User: Here is the target, a phosphotyrosine protein phosphatase I domain-containing protein from Elstera cyanobacteriorum: MGGTQDNRIKVLFFSAGNAVRSILAEAILNRIAPSRFRAFSAGSVPTFCLDPHALGLLRDLGYPTAHLRSKSWTEFLGDGAPRMDLVVNLGSFLPLHPLPGAPLVVEWQIPAPARCALSFITEAHAVYGQLEDRITQLAVQPLRALLQIDETRAA

And the starting minibinder, 87 residues long: MSPAEERRELRLASIRLIRSFIAPLEEKLRRARERGASPAEIRKIENKIALYRLQIEIMERLNSEADPDSFADWTEEEEARYQRIQQ

In silico complex, binder last:
Amino acid sequence: MGGTQDNRIKVLFFSAGNAVRSILAEAILNRIAPSRFRAFSAGSVPTFCLDPHALGLLRDLGYPTAHLRSKSWTEFLGDGAPRMDLVVNLGSFLPLHPLPGAPLVVEWQIPAPARCALSFITEAHAVYGQLEDRITQLAVQPLRALLQIDETRAA
Amino acid sequence: MSPAEERRELRLASIRLIRSFIAPLEEKLRRARERGASPAEIRKIENKIALYRLQIEIMERLNSEADPDSFADWTEEEEARYQRIQQ
Repeated sequence: MGGTQDNRIKVLFFSAGNAVRSILAEAILNRIAPSRFRAFSAGSVPTFCLDPHALGLLRDLGYPTAHLRSKSWTEFLGDGAPRMDLVVNLGSFLPLHPLPGAPLVVEWQIPAPARCALSFITEAHAVYGQLEDRITQLAVQPLRALLQIDETRAA
Repeated sequence: MSPAEERRELRLASIRLIRSFIAPLEEKLRRARERGASPAEIRKIENKIALYRLQIEIMERLNSEADPDSFADWTEEEEARYQRIQQ
């Protein structure tokens, strides 16, 4: 919590179900750069249930998973919700109702793992690797300058 | 309440909220038609409504499935509908 009076860049990872891709992304960013970033995730059509293979993968890699939850994008509309600086869309349609704070929206094209049982675990690991690479690149960018959010946060 | 019941209730709450976004758009569409707005303006409003309705339909499908614990993402058909609405 030191220096955490909302100095961190808040990032929302967005997918359809919020059960695999955006869950992995949230976990990765919060581990790689917790002093500079606070990651969240949400879905446009959430399952409200985490995929057990994605949870297993994270646990095998030593990630804490107790706080992870599949949830609706609508949780980020309320007055008590954290304001996002950046939204990363991992391959879902975004809702037309804008999030408070007018975050910058970027599109990453990260395919969902196929639901075929034989390839799903292999594909989930491949998706994890793609996300880890992209998130590592994100975390080393001078994002405060690129997003123009430091001392002038508001629009 | 069981985990499956809790998920169903959360989807129902989300559906209700999204419906509240559709109602003003439906009124906006009615007024646009009454004033003779361009076909492009009419279609833009119609497409916004269609996207929200698709979200509701997907969540209703998820609530109707026999296995409430199945991993769910949108189907190929739902993705195709999204692409058609977008253009």

Where do they meet?

Reply: The site is mostly target loops, including Ala16 to Ala19, Ser44 to Asp51 and Gly91 to His97, with helical residues such as Arg21, Trp73 and Thr74 alongside. The binder presents three helices and a loop. All structures and binding outcomes here come from prediction, and none is measured.

User: Each variant mutates the best binder so far, the incumbent. Verdict on Leu51Phe + Tyr52Trp + Ser70Thr?

Reply: Strongly detrimental, by prediction. In helix 2, Leu51 and Tyr52 rest against target Leu96, and Tyr52 hydrogen-bonds to the backbone of target Leu96 and His97. Loop residue Ser70 only grazes target Arg115. The variant cannot be placed reliably, so crowding by the larger rings is just a possibility.

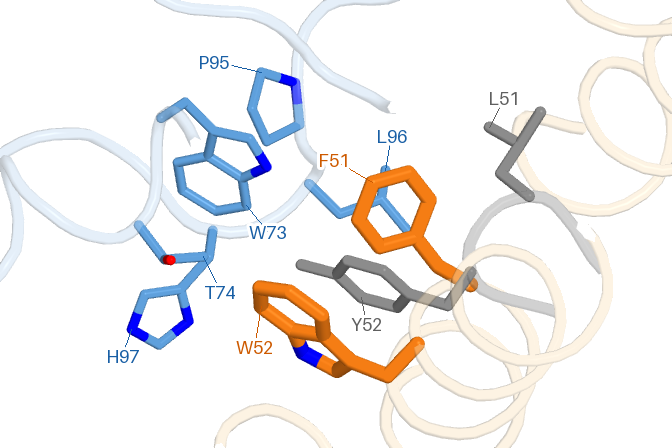
Tyr52Trp and Leu51Phe near target Leu96 and His97, with old side chains gray, new ones orange and target residues blue. Each close-up shows one of several predicted models, with close polar atoms joined by dashes; the text counts only contacts that most of the models share.

User: Tyr52Phe + Gln55Leu + Tyr82Phe: good idea or bad idea for binding?

Reply: Bad idea; predicted binding drops sharply. Gln55 in helix 2 lies against target Val45 and Phe93, and Tyr82 in helix 3 also meets Phe93. All three mutations remove polar groups, including the hydroxyl Tyr52 can offer the target backbone. With no dependable model of the complex, the cause stays open.

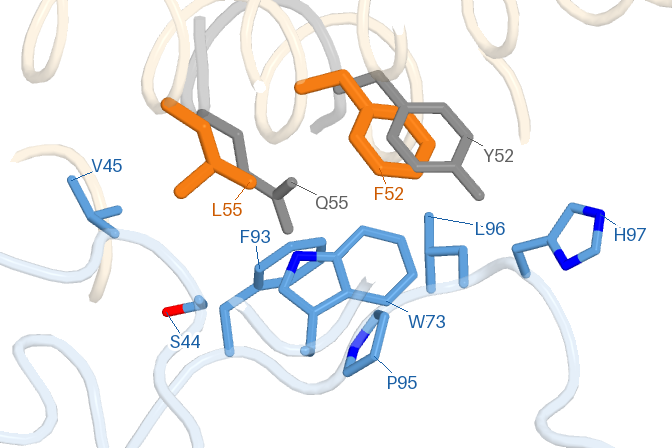
Gln55Leu and Tyr52Phe beside target Val45, Phe93, Leu96 and His97.

User: Is the effect of Phe21Leu + Gln55Leu + Asp73Tyr on affinity positive, negative, or null?

Reply: Strongly negative, as modelled. Phe21 in helix 1 touches target Trp73, Leu77 and His97, while loop residue Asp73 sits at the fringe of target Arg21 and Arg115. Losing an aromatic face, or a negative charge near arginines, could hurt, but the variant's placement is too uncertain to tell.

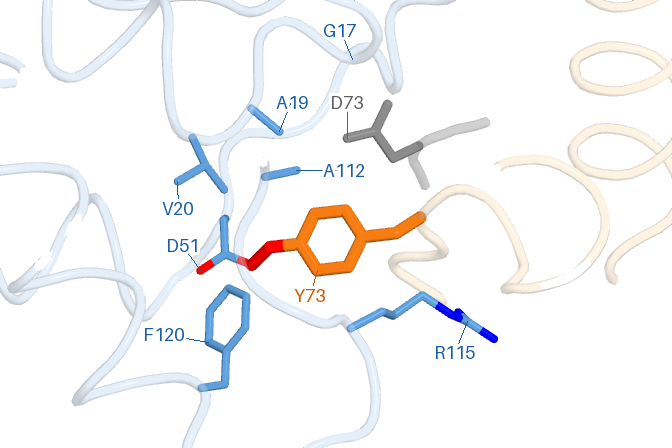
Asp73Tyr near target Gly17, Ala112 and Arg115.

User: Verdict on Leu10Asn + Tyr52Val + Ile58Val?

Reply: Detrimental in the prediction. Leu10 in helix 1 leans on target Phe48, and Ile58 in helix 2 on target Val45 and Phe93. The replacements offer less nonpolar surface, and valine cannot reproduce Tyr52's side-chain hydrogen bonding. No trustworthy arrangement emerges to test that reasoning.

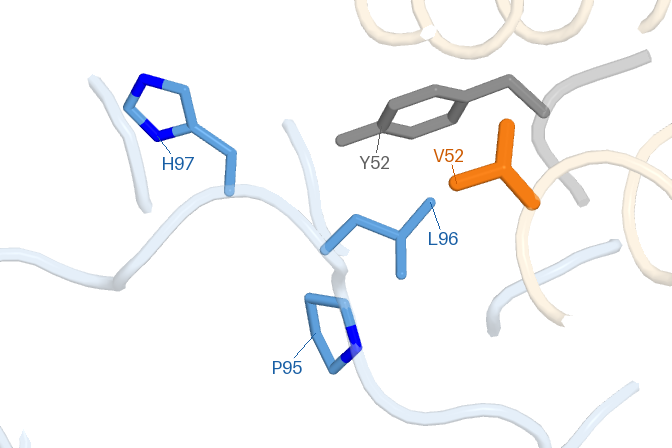
Tyr52Val beside target Pro95, Leu96 and His97.

User: Arg11Asp + Phe71Ile + Asp73Leu: good idea or bad?

Reply: Bad idea; expected affinity falls. Arg11 in helix 1 hydrogen-bonds to the backbone of target Thr47 and lies along Phe48, a reach aspartate lacks. Loop residue Phe71 contacts target Ala19, Val20 and Asp51, and Asp73 again loses its charge. The docking is uncertain, leaving the new contacts unknown.

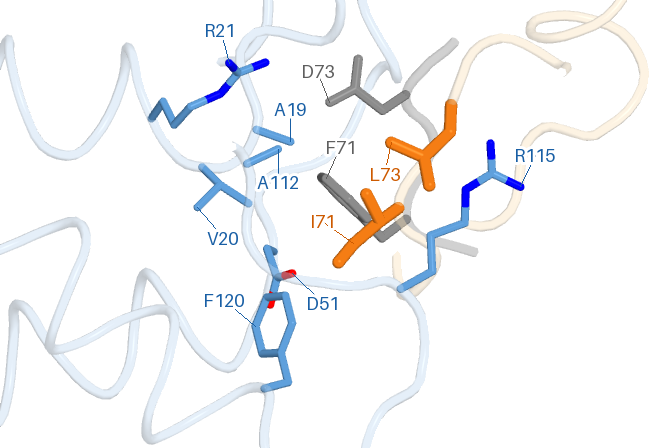
Phe71Ile and Asp73Leu near target Ala19, Val20, Arg21 and Arg115.

User: Is Gln55Met + Phe71Tyr + Trp74Pro positive, negative, or null?

Reply: Strongly positive in the prediction, making this the incumbent. Met55 meets target Ser44 and Val45, leaving Phe93 to binder Leu54. Tyr71 shifts from target Ala19 and Val20 toward Cys49 and Pro52, keeping Asp51. In the same binder loop, Pro74 retains tryptophan's contacts with target Ala16 and Phe93 but leaves Ser92, which now hydrogen-bonds to binder Glu79 and touches Tyr82. A smaller, stiffer loop residue may let helix 3 settle closer, though the three mutations share the credit.

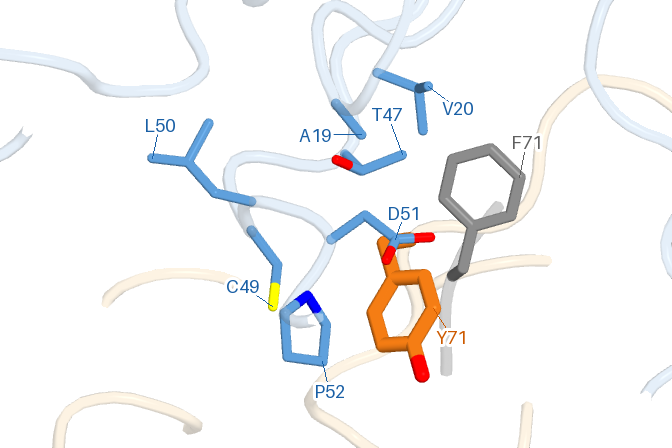
Phe71Tyr among target Ala19, Val20, Cys49, Asp51 and Pro52.

User: Verdict on Leu10Met + Tyr82Arg + Gln83Ile?

Reply: Detrimental, as computed. Met10 keeps the contact with target Phe48. Arg82 still touches target Ser92 and Phe93 but lacks Tyr82's hydrogen bond to the Phe93 backbone, and Ile83 gives up glutamine's faint contact with Ser92. A flexible, charged chain may suit this spot less than a ring.

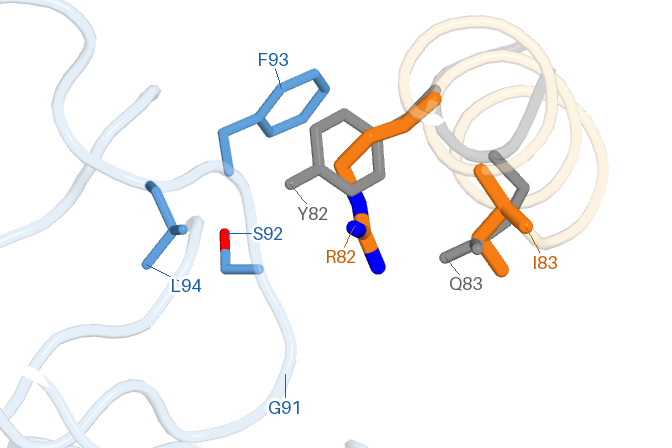
Tyr82Arg and Gln83Ile near target Ser92 and Phe93.

User: Met55Tyr + Asp69Trp + Tyr82Leu: good idea or bad?

Reply: Bad idea; modelled binding falls steeply. Tyr55 adds a hydrogen bond to the backbone of target Phe93, and loop residue Trp69, replacing a marginal aspartate, spreads across target Cys49 to Pro52. But binder Tyr71 loses target Cys49 and Asp51, while Leu82 loses Ser92 and the bond to Phe93. The new bulk seems to displace existing contacts.

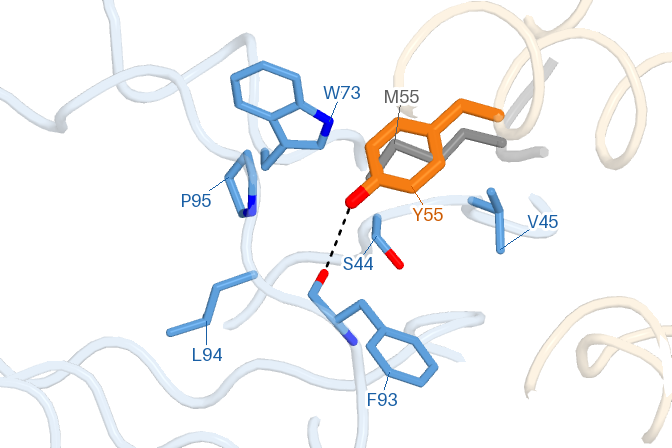
Met55Tyr near target Ser44, Val45 and Phe93.

User: Is Leu10Phe + Phe21Leu + Tyr82Val positive, negative, or null?

Reply: Strongly negative, by prediction. Phe10 stays against target Phe48, but Leu21 reaches only target Trp73, dropping Leu77 and His97. Val82 touches Phe93 without tyrosine's hydrogen bond, and the bond from binder Glu79 to target Ser92 disappears. Shrinking two aromatic residues plausibly costs more than the contacts gained elsewhere repay.

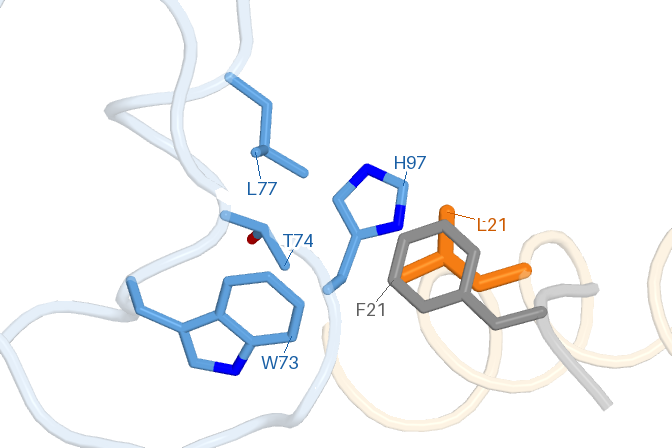
Phe21Leu beside target Trp73, Leu77 and His97.

User: Verdict on Leu10Val + Ile58Tyr + Met59Trp?

Reply: Predicted to be strongly detrimental. Ile58 and Met59 both lie against target Val45, where two large rings may not fit, and valine shortens the reach toward target Phe48. This is inference, since the model finds no convincing placement.

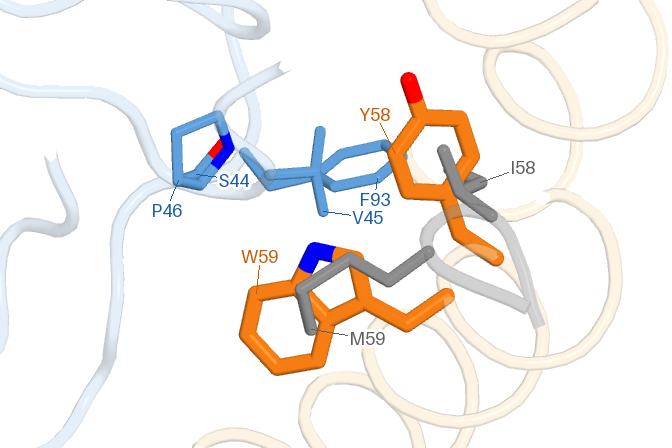
Met59Trp and Ile58Tyr near target Val45, Pro46 and Phe93.

User: Leu10Asp + Arg11Lys + Pro74Val: good idea or bad?

Reply: Bad idea; computed affinity declines. Asp10 and Lys11 both still touch target Phe48, but lysine misses arginine's hydrogen bond to the Thr47 backbone. Val74 keeps target Ala16 and Phe93, yet binder Glu79 and Tyr82 lose target Ser92. Proline's rigidity may help position helix 3.

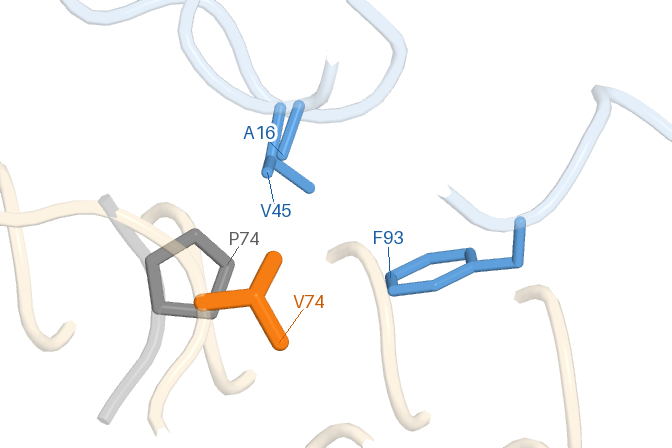
Pro74Val beside target Ala16, Val45 and Phe93.

User: Is Lys48Asn + Met55Ser + Tyr71Phe positive, negative, or null?

Reply: Strongly negative in the model. The shortened Asn48 in helix 2 hardly reaches target Leu96, and Ser55 only skims target Ser44 and Val45. Phe71 exchanges target Cys49 for Arg115, and binder Asp73 loses its salt bridge to target Arg21. With so much loosened, the missing tyrosine hydroxyl cannot be singled out.

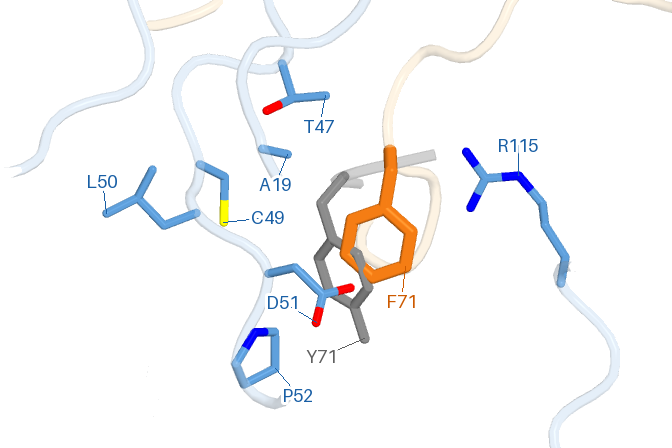
Tyr71Phe near target Cys49, Asp51, Pro52 and Arg115.

User: Verdict on Lys48Arg + Tyr52Phe + Ile58Pro?

Reply: Expected to be strongly detrimental. Arginine preserves the charge near target Leu96, but phenylalanine lacks the hydroxyl for Tyr52's bond to the target His97 backbone. Proline at 58 may also distort helix 2 where it meets target Val45 and Phe93. No reliable complex is available to confirm either explanation.

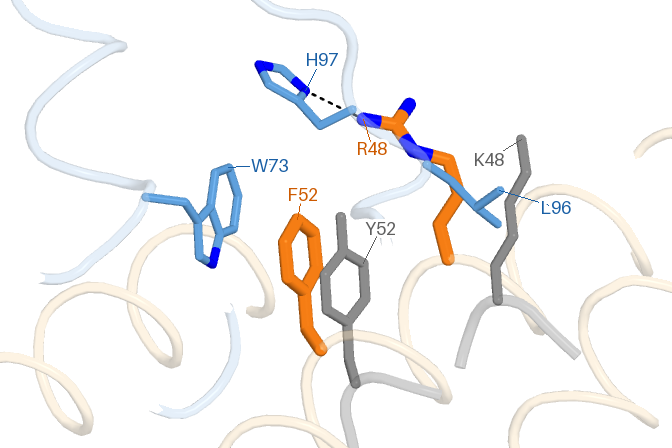
Tyr52Phe and Lys48Arg near target Trp73, Leu96 and His97.

User: Arg7Val + Pro74Arg + Glu79Arg: good idea or bad?

Reply: Bad idea; predicted binding weakens greatly. Val7 in helix 1 preserves arginine's contacts with target Phe48 and Cys49. Arg74 gains a hydrogen bond to the target Gly91 backbone but brings positive charge close to target Arg21, which probably repels it. Arg79 makes no lasting contact, whereas glutamate engages target Ser92 and Phe93.

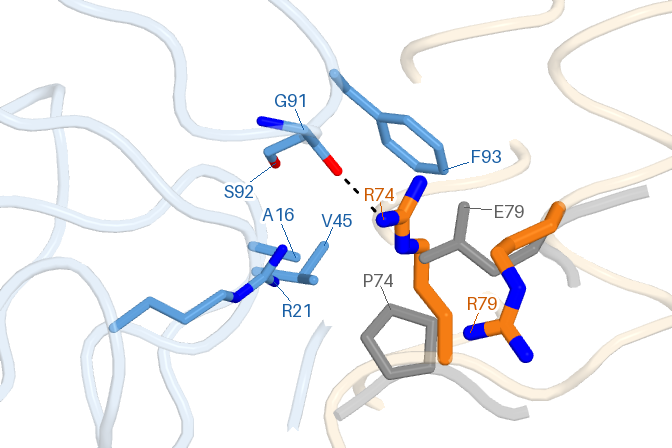
Pro74Arg and Glu79Arg near target Arg21, Gly91, Ser92 and Phe93.

User: Is Leu10Glu + Met59Gln + Leu62Arg positive, negative, or null?

Reply: Positive, as modelled, and it becomes the incumbent. Glu10 maintains contact with target Phe48. Gln59 stays against target Val45 and adds a hydrogen bond to the Pro46 backbone. Further along helix 2, Leu62 scarcely reaches the target, but Arg62 bonds to the backbone of Val45 and Pro46 and touches Thr47. Long hydrogen-bond donors appear to suit this loop's carbonyls, although binder Tyr52 loses its bond to target His97.

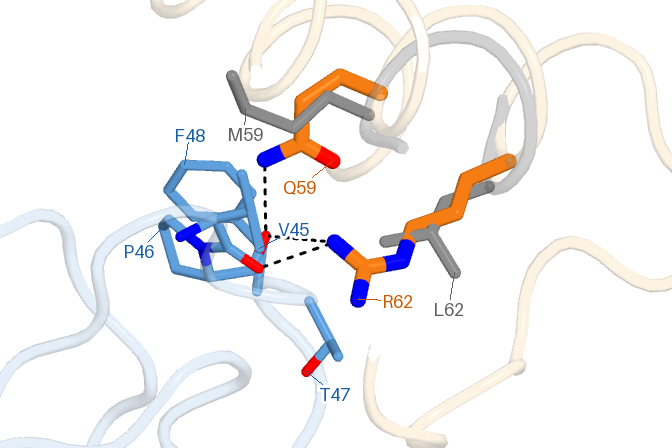
Leu62Arg and Met59Gln along target Val45, Pro46 and Thr47.

User: Verdict on Arg7Ile + Glu10Lys + Glu79Tyr?

Reply: Beneficial, by prediction, so these mutations are carried forward too. Ile7 keeps target Phe48 and Cys49, and Lys10 keeps Phe48. Glu79 by now only touches target Phe93; Tyr79 does that and also hydrogen-bonds to the Gly91 backbone. Binder Lys48 and Tyr52 regain target Leu96 and Trp73, respectively. Tyrosine's ring and hydroxyl offer a plausible explanation, but their effect is not isolated.

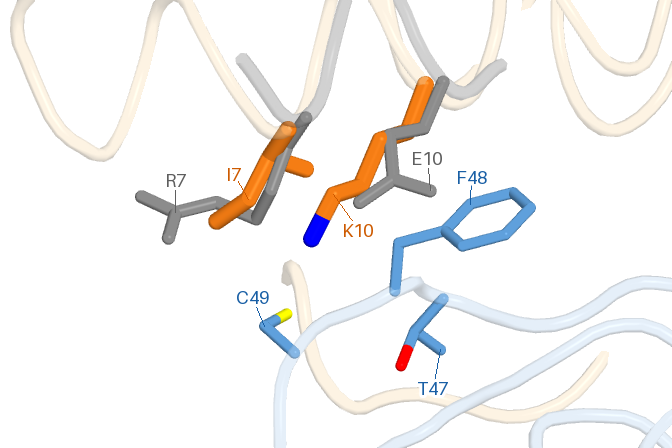
Arg7Ile and Glu10Lys near target Phe48 and Cys49.

User: Lys10Glu + Ser14Val + Asp73Glu: good idea or bad?

Reply: Bad idea; expected binding drops. Glu10 and Val14 in helix 1 still touch target Phe48, and Glu73 retains aspartate's hydrogen bond to the target Gly17 backbone and salt bridge with Arg21. However, binder Pro74 loses target Val45, and Tyr79 loses its bond to Gly91. The longer acid may nudge the loop, but the mutated residues' own contacts do not explain the decline.

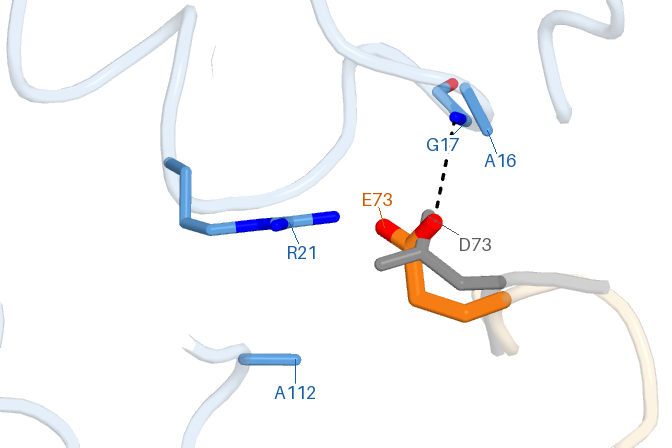
Asp73Glu near target Gly17 and Arg21.

User: Which design comes out best overall?

Reply: The one combining Gln55Met + Phe71Tyr + Trp74Pro, then Leu10Glu + Met59Gln + Leu62Arg, then Arg7Ile + Glu10Lys + Glu79Tyr. It is predicted to bind far better than the start, with a confidently modelled interface.

Its sequence is: MSPAEEIREKRLASIRLIRSFIAPLEEKLRRARERGASPAEIRKIENKIALYRLMIEIQERRNSEADPDSYADPTEEEYARYQRIQQ

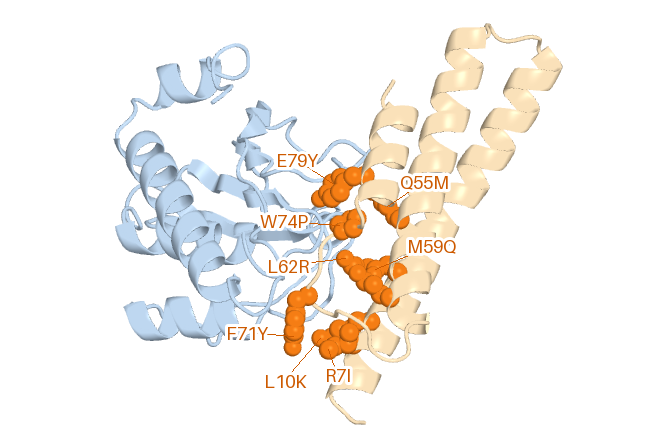
The final complex, with the target pale blue, the binder pale orange and side chains that differ from the start as orange spheres.

User: What does this target want from a binder?

Reply: The predictions favor nonpolar cover for target Val45 and Phe93, supplied by binder Leu51, Leu54, Met55, Ile58 and Pro74. They favor aromatic rings at binder 21 and 52 against target Trp73, and tyrosines at 71, along target Cys49 to Pro52, and at 79 and 82, beside Phe93. Target Phe48 accepts varied neighbors, here Ile7, Lys10 and Ser14.

Around these, the favored designs place long donors, binder Arg11, Gln59 and Arg62, against the backbone of target Val45 to Thr47, and a short acid, Asp73, beside target Arg21.

They disfavor positive charge near that arginine, large rings or proline in the middle of helix 2's binding face, and trimming binder Phe21, Met55 or Tyr82. Because every variant changes several residues, these preferences are inferences from combinations.